The target is a carrier domain-containing protein from Actinomycetes: MSSHDDIKKFAFEALGEMNYDTAGFDGETQLGAAGVDLESLALAELGVRVEERFGIRFSDDELDELATLTIDEFCAAVAGRLAAAATSA

The starting binder is an antibody Fv, numbered sequentially along each chain: VH: QVQLQQSGPRLVRPSQTLSLTCAISGDSISNRFSAWSWIRQSPSRGLEWLGRTLYQSRWVNDYAVSVKSRITVNPDTSRNQFTLQLNSVTPEDTALYYCARSGGLLIAHLYDYWGQGTLVTVSS VL: QSALTQPASVSGSPGQSITISCTGTSSDSDDDDFITWYQQHPDKAPKVLLYYVSLRARGVSSRFSGSKSGNTASLTISGLQAEDQADYHCSSALSENTFVFGGGTKLTVL

Here is the predicted structure of the unmutated complex.
């Protein structure tokens, strides 16, 4: 069972492990240049960590879209992918 | 700042084709992270999503089952706009028509920018 | 004839809390978390309030909150104000690529 809060907690932990100072971040913080400003490699690493932790897959086009999202939007997208995977299994 | 400006006729006769245009400023119609929808509103049916177009290495269209046989949504990259074409209209197609932008693949249900609306009457 | 059922109208007094429901008509999928709420003032386009059941869109007051239990989503407006008088619409994904709206609820602030 994964909730939006669990995914958000994991995302903040992952960003911290990647050496971002998360103290000023919240759900409205953007992942791309207007917020966290993740470089392409860091964004891909966050995506991969989430894929591995939650057992989901993003396409290359979807990974590129992550840079346009806020943290809350990203968590909602992950939760939606988890819900879709659960119903198809 | 993203803006959507609608144009098109306000009166269409039954059996004809309803055609509306939505011009985009502040974003590109080929933005891979956006989708472009038509949504209509009537007193009897409320808000009704009709269809969308989006660019994912190629143009993709998705249409509501209720209108799928009659609808076409076309992008026009040279004018940065998209159109609605609804064939064989009846008076039940009378509605306030909106164009709207949403997110692409990941948050496709968030319509963050809307056109001003065009009230289309289908009548003899 | 929407797949999502909302009450036609609700009313409340300034300062009170009100709740608007949005109920699916098919199976009770607890995994359907793609509920979005829109506010629409007269002669204006809808505006996003909440997405993914309970997440507030940017700039939306914390007086607006959402929840879901079974196949029913709820929008709650606390501290009701005259400006809250509007139509409220829920929406959900029917499938990966298709979407539906509820019939809409007219909120009157008395």

Every structure and every change in binding described here is a computed prediction, not a measurement.

Round one makes two substitutions in the binder, VL D31S and VL F34Y. In the first VL loop, the original aspartate rests against target A83 and the phenylalanine against target G80. After these changes, the binder is predicted to lose affinity relative to the starting design. No reliable bound structure emerges, so we cannot see why, and the start remains the running best.

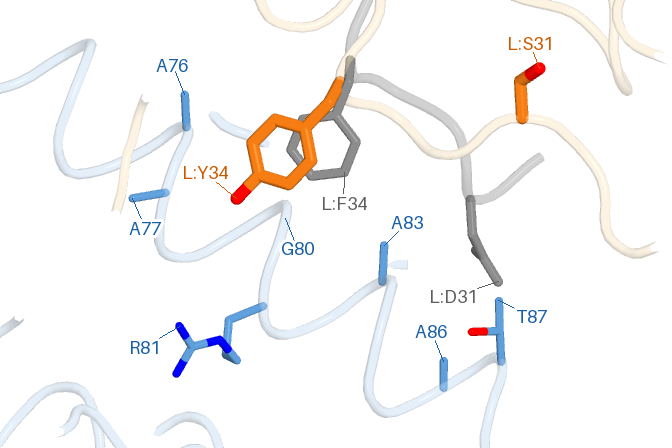
VL F34Y and VL D31S near target G80 and A83, with old side chains in gray, new ones in orange and target residues in blue. These views use one predicted model apiece and draw its polar contacts as dashes; the description keeps to bonds found in a majority of the models.

Round two tries VH G104K in the third VH loop, where the glycine backbone hydrogen-bonds to target E65. This variant should bind less tightly than the running best, and we leave it behind. Its placement on the target is uncertain. Lysine beside glutamate sounds attractive, but the loop may need glycine's small size or backbone freedom.

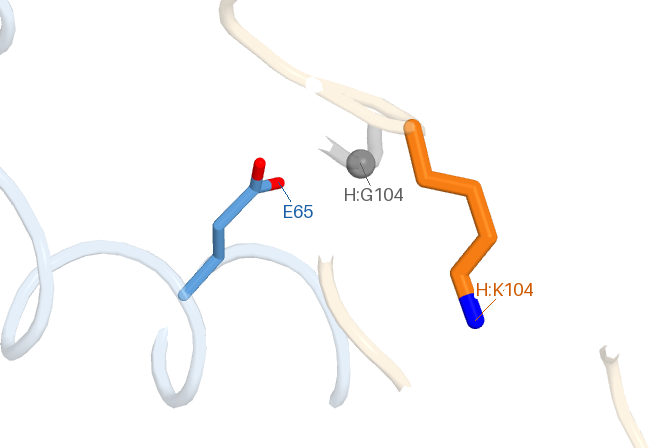
VH G104K beside target E65.

Round three pairs VH A35V with VH G103H. The alanine has no lasting contact with the target, and the glycine only grazes target E65. The pair is worth a look, because it greatly improves predicted binding and becomes the running best.

The histidine lies against target E65 and hydrogen-bonds to it, while the valine stays out of contact. The binder also shifts, moving VH F33 from target D64 and T68 to D61 and E62. A polar partner for the glutamate is a plausible explanation, though the valine could contribute from within the antibody.

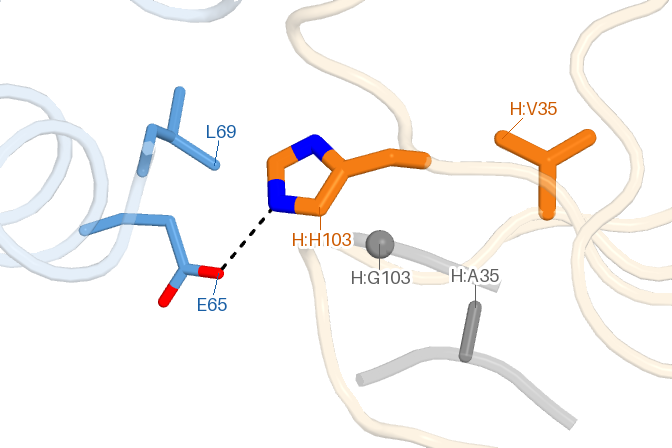
VH G103H and VH A35V with target E65 and L69.

Round four combines VH F33L, VL Y52D and VL L55I. The phenylalanine covers target D61, E62 and E65. In the second VL loop, the tyrosine hydrogen-bonds to target S3 and the H4 backbone and touches H4, A76 and A79, while the leucine meets target H4 and D72.

Predicted affinity sinks far below the running best, which we keep. The isoleucine preserves its contacts, but VH L33 loses target D61, VL D52 only hydrogen-bonds to target H4, and VH H103 lets go of target E65. Removing both aromatic rings may leave too little surface in contact.

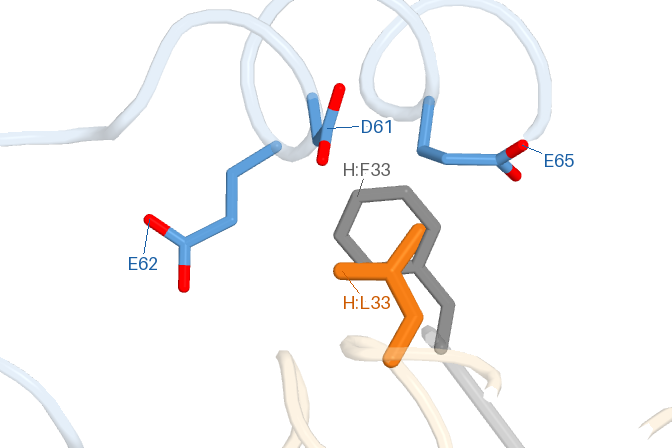
VH F33L beside target D61, E62 and E65.

Round five tries VH F33R with VH I107L, replacing that same ring over target D61, E62 and E65 and an isoleucine that just brushes target G80. In the prediction, this looks like a far worse binder than the running best, so it is dropped.

The arginine touches target E65 and bonds to the D64 backbone, forming no salt bridge despite the acids nearby. The leucine settles on target E73, A76 and A77, the binder shifts, and VH H103 loses target E65. The new contacts apparently cannot repay that disruption.

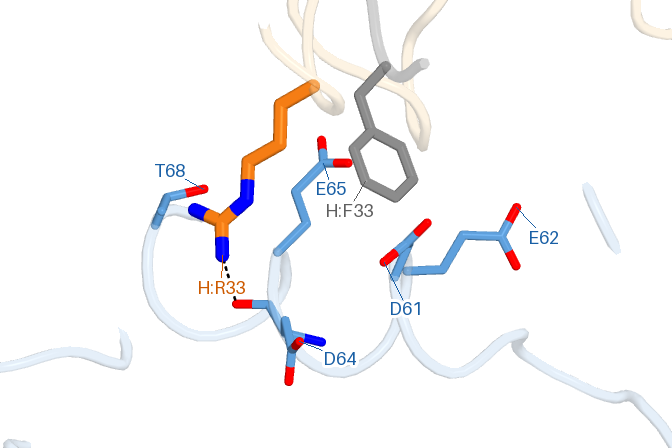
VH F33R among target D61, E62, D64 and E65.

Round six makes one substitution, VH L105Y, where leucine nestles against target E62, E65 and L66. Afterward, the binder is expected to show a large loss in affinity, so the running best stands. The tyrosine meets target R81 instead, and neighboring VH H103 and VH L106 lose packing against target E65 and E73, respectively. The ring is probably too bulky for the leucine's place.

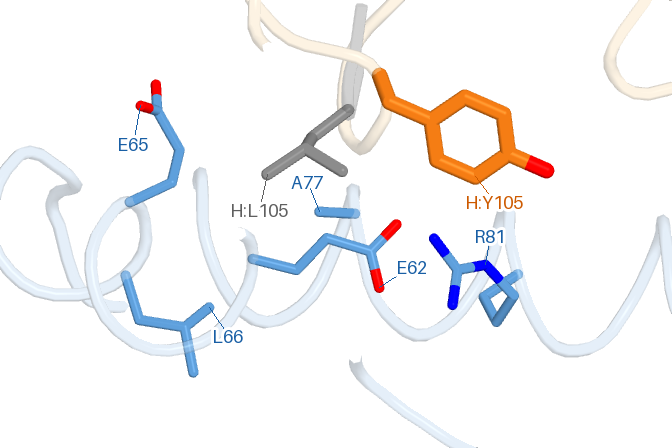
VH L105Y with target E62, E65, L66 and R81.

Round seven brings VH H103N, VH Y111F and VL L55V. The histidine bonds to target E65, the tyrosine has no persistent target contact, and the leucine touches target H4 and D72. This variant should bind about as well as the running best, and does not replace it.

Asparagine keeps the hydrogen bond and valine keeps the leucine's partners, although VL Y52 loses its bond to target S3 and VL R56 its salt bridge to target E28. This suggests that hydrogen bonding matters more at VH 103 than the ring itself.

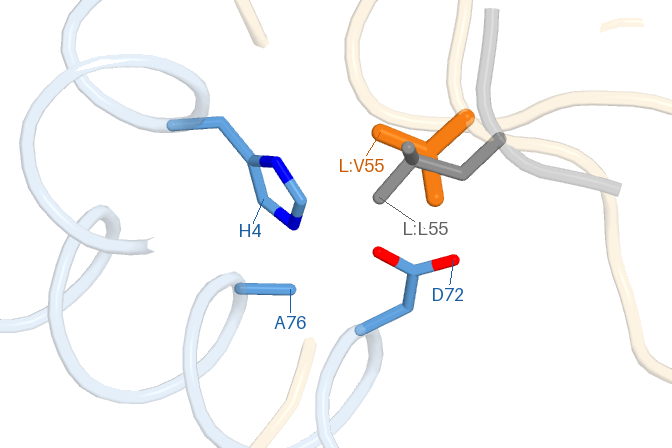
VL L55V beside target H4, D72 and A76.

Round eight pairs VH F33Y with VH H103P. Both original residues touch target E65, and the phenylalanine also reaches D61 and E62. The pair deserves a look, because it severely impairs predicted binding, leaving the running best unchanged.

Proline cannot donate a hydrogen bond, and here it makes no stable contact. The binder shifts, with the tyrosine over target D64, E65 and T68, much where the phenylalanine started. Losing the histidine's bond is a likely cause, but we cannot separate the substitutions.

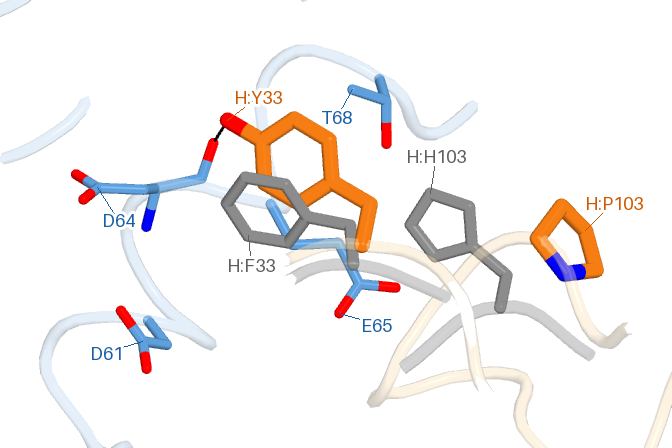
VH F33Y and VH H103P near target D64, E65 and T68, with the old binder laid onto the new pose.

Round nine combines VH I107L, VL R58S and VL A93P. The isoleucine skims target G80, and the alanine has no regular partner. The arginine forms a salt bridge with target E73 and a hydrogen bond to the T68 backbone. Computed affinity falls below the running best, and we discard the set.

The leucine again meets target E73, A76 and A77, and the proline reaches target A84. But serine replaces none of the arginine's contacts, and as the binder shifts, VH H103 loses its bond to target E65. Those polar losses may outweigh the added packing.

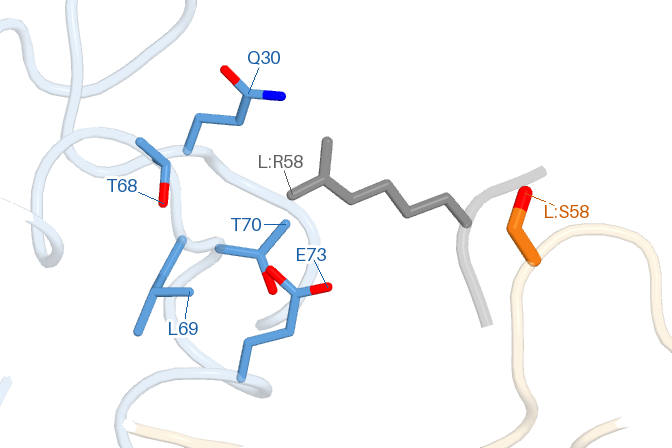
VL R58S near target T68, T70 and E73.

Round ten tries VH R32N, VH H103V and VL R58G. The VH arginine forms a salt bridge with target D61, the histidine bonds to target E65, and the VL arginine holds target E73 and T68. As modelled, this looks like a much worse binder than the running best, and it goes no further.

The antibody sits differently altogether, with asparagine at target E62 and E65, valine at E73 and glycine at D72. The original polar side chains probably help set its orientation on this acidic surface.

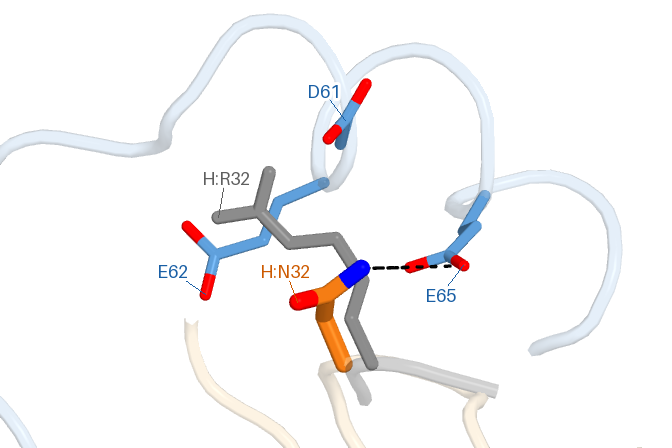
VH R32N near target D61, E62 and E65, with the old binder laid onto the new pose.

Round eleven makes VL D31Y alone, at an aspartate that now has only a glancing contact with target S2. After this substitution, the binder is predicted to gain affinity, and it becomes the running best.

The tyrosine lies against target A83, as does neighboring VL D30, although VH L105 loses target L66 and VL Y52 its bond to target S3. A broad ring likely suits the exposed alanine on this helix better than a short, charged side chain.

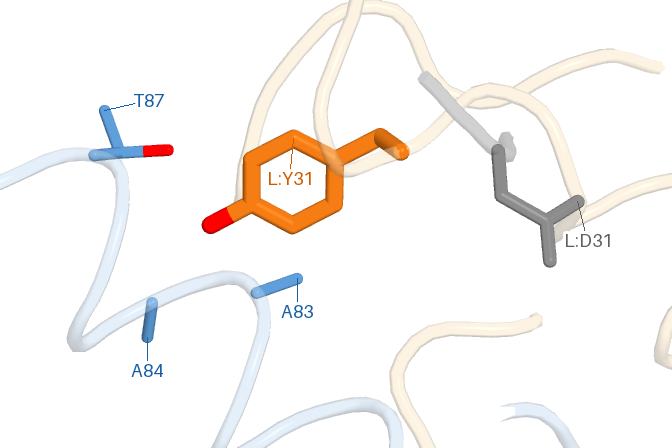
VL D31Y near target A83, A84 and T87, with the old binder laid onto the new pose.

Round twelve tries VL F34L, where the phenylalanine spans target A79, G80 and A83. This variant should bind less tightly than the running best, so the phenylalanine stays. Leucine makes no sustained contact, and VL Y31 loses target A83 too. With such small target side chains, the binder probably needs the ring's reach to meet the helix.

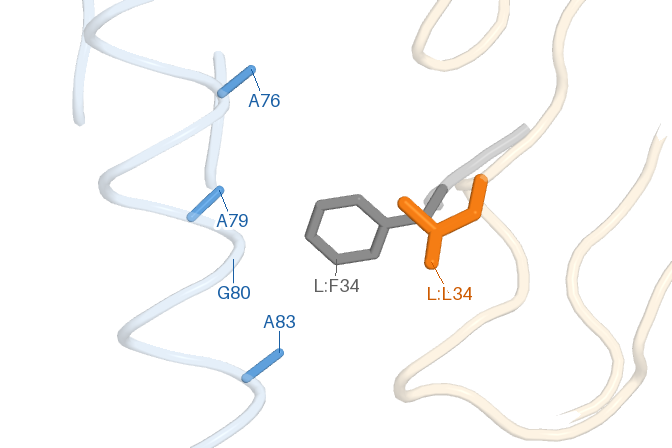
VL F34L facing target A79, G80 and A83.

Round thirteen combines VH F33W, VH I107L and VL L55K. The phenylalanine sits on target D61, E62 and E65, the isoleucine on G80, and the leucine on H4 and D72. The set is worth noting, because it sharply weakens predicted binding against the running best, and is set aside. With no dependable model of the complex, contacts cannot explain the result.

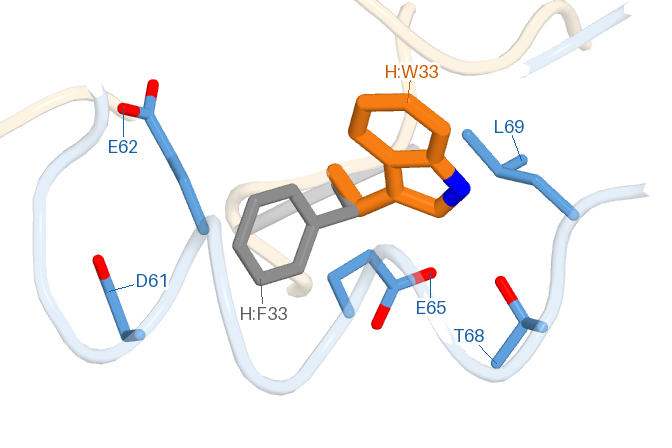
VH F33W near target D61, E62 and E65, with the variant laid onto the earlier design's pose.

Round fourteen takes VH I107L by itself, replacing the isoleucine against target G80. Expected affinity drops below the running best, so we do not keep it. Once more the leucine rests on target E73, A76 and A77, and once more VH H103 loses its bond to target E65. VH R32 also loses a salt bridge to target E62, while gaining one to D64. This time the leucine alone is responsible, perhaps because accommodating it pulls the VH loops out of register.

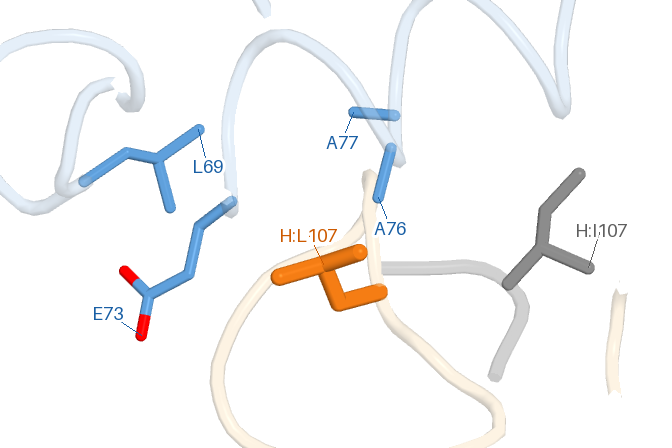
VH I107L near target E73, A76 and A77, with the old binder laid onto the new pose.

Round fifteen brings VH I107P, VL Y52I and VL L55T. The isoleucine touches target G80, the tyrosine H4 and A79, and the leucine H4 and D72. In the prediction, this looks like a better binder than the running best, and it takes over.

VH P107 meets target A76, VL I52 meets target H4 and A76, and VL T55 keeps the leucine's partners. VL R58 adds packing against target T70 and E73, although VL R56 loses its salt bridge to target E28. Compact side chains and a stiffer loop may fit the helix more closely, but no single substitution can take the credit.

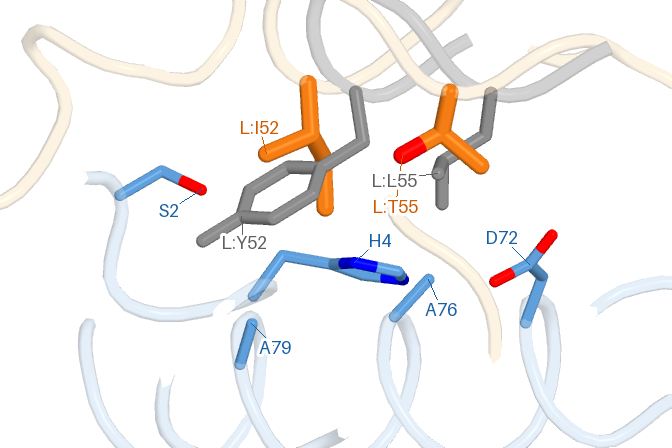
VL Y52I and VL L55T with target H4, D72, A76 and A79.

That variant is the best overall, and is predicted to bind far better than the start. It carries VH A35V, G103H and I107P, together with VL D31Y, Y52I and L55T.

Here is its sequence: VH: QVQLQQSGPRLVRPSQTLSLTCAISGDSISNRFSVWSWIRQSPSRGLEWLGRTLYQSRWVNDYAVSVKSRITVNPDTSRNQFTLQLNSVTPEDTALYYCARSHGLLPAHLYDYWGQGTLVTVSS VL: QSALTQPASVSGSPGQSITISCTGTSSDSDYDDFITWYQQHPDKAPKVLLYIVSTRARGVSSRFSGSKSGNTASLTISGLQAEDQADYHCSSALSENTFVFGGGTKLTVL

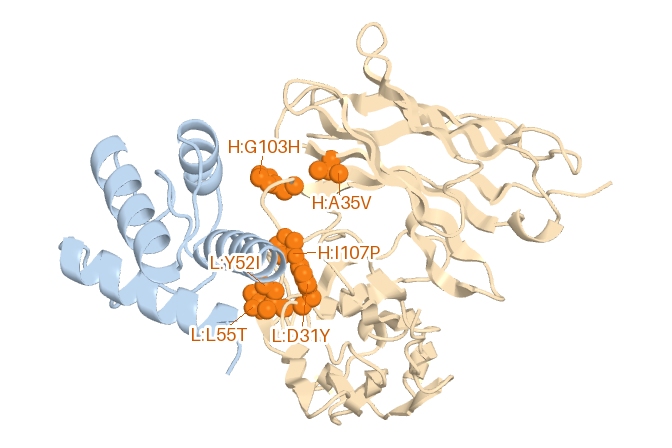
The whole final complex, with the target in pale blue, the binder in pale orange and side chains that differ from the start as orange spheres.

So what does this target want? Along its acidic stretch, the predictions favor a hydrogen-bond donor at VH 103 for target E65, with histidine in the best design and asparagine a plausible alternative. Around it, they favor VH R32 pairing with target D61 and E62, VH F33 lying across the same patch, glycine at VH 104, and leucine at VH 105 against target E62, E65 and L66. VL R58 supplies a positive charge for target E73.

On the target's alanine-rich helix, they favor tyrosine at VL 31 and phenylalanine at VL 34 around target A83, and the compact combination of VH P107 and VL I52 at target A76. VL 55 appears more forgiving, since leucine, isoleucine, valine and threonine all reach target H4 and D72.

The predictions argue against lysine at VH 104, tyrosine at VH 105, and leucine at VH 107 or VL 34. Replacing VH F33 or either arginine also looks risky, though those changes appear only alongside others. Above all, they disfavor extra contacts that come at the cost of the hydrogen bond from VH 103 to target E65.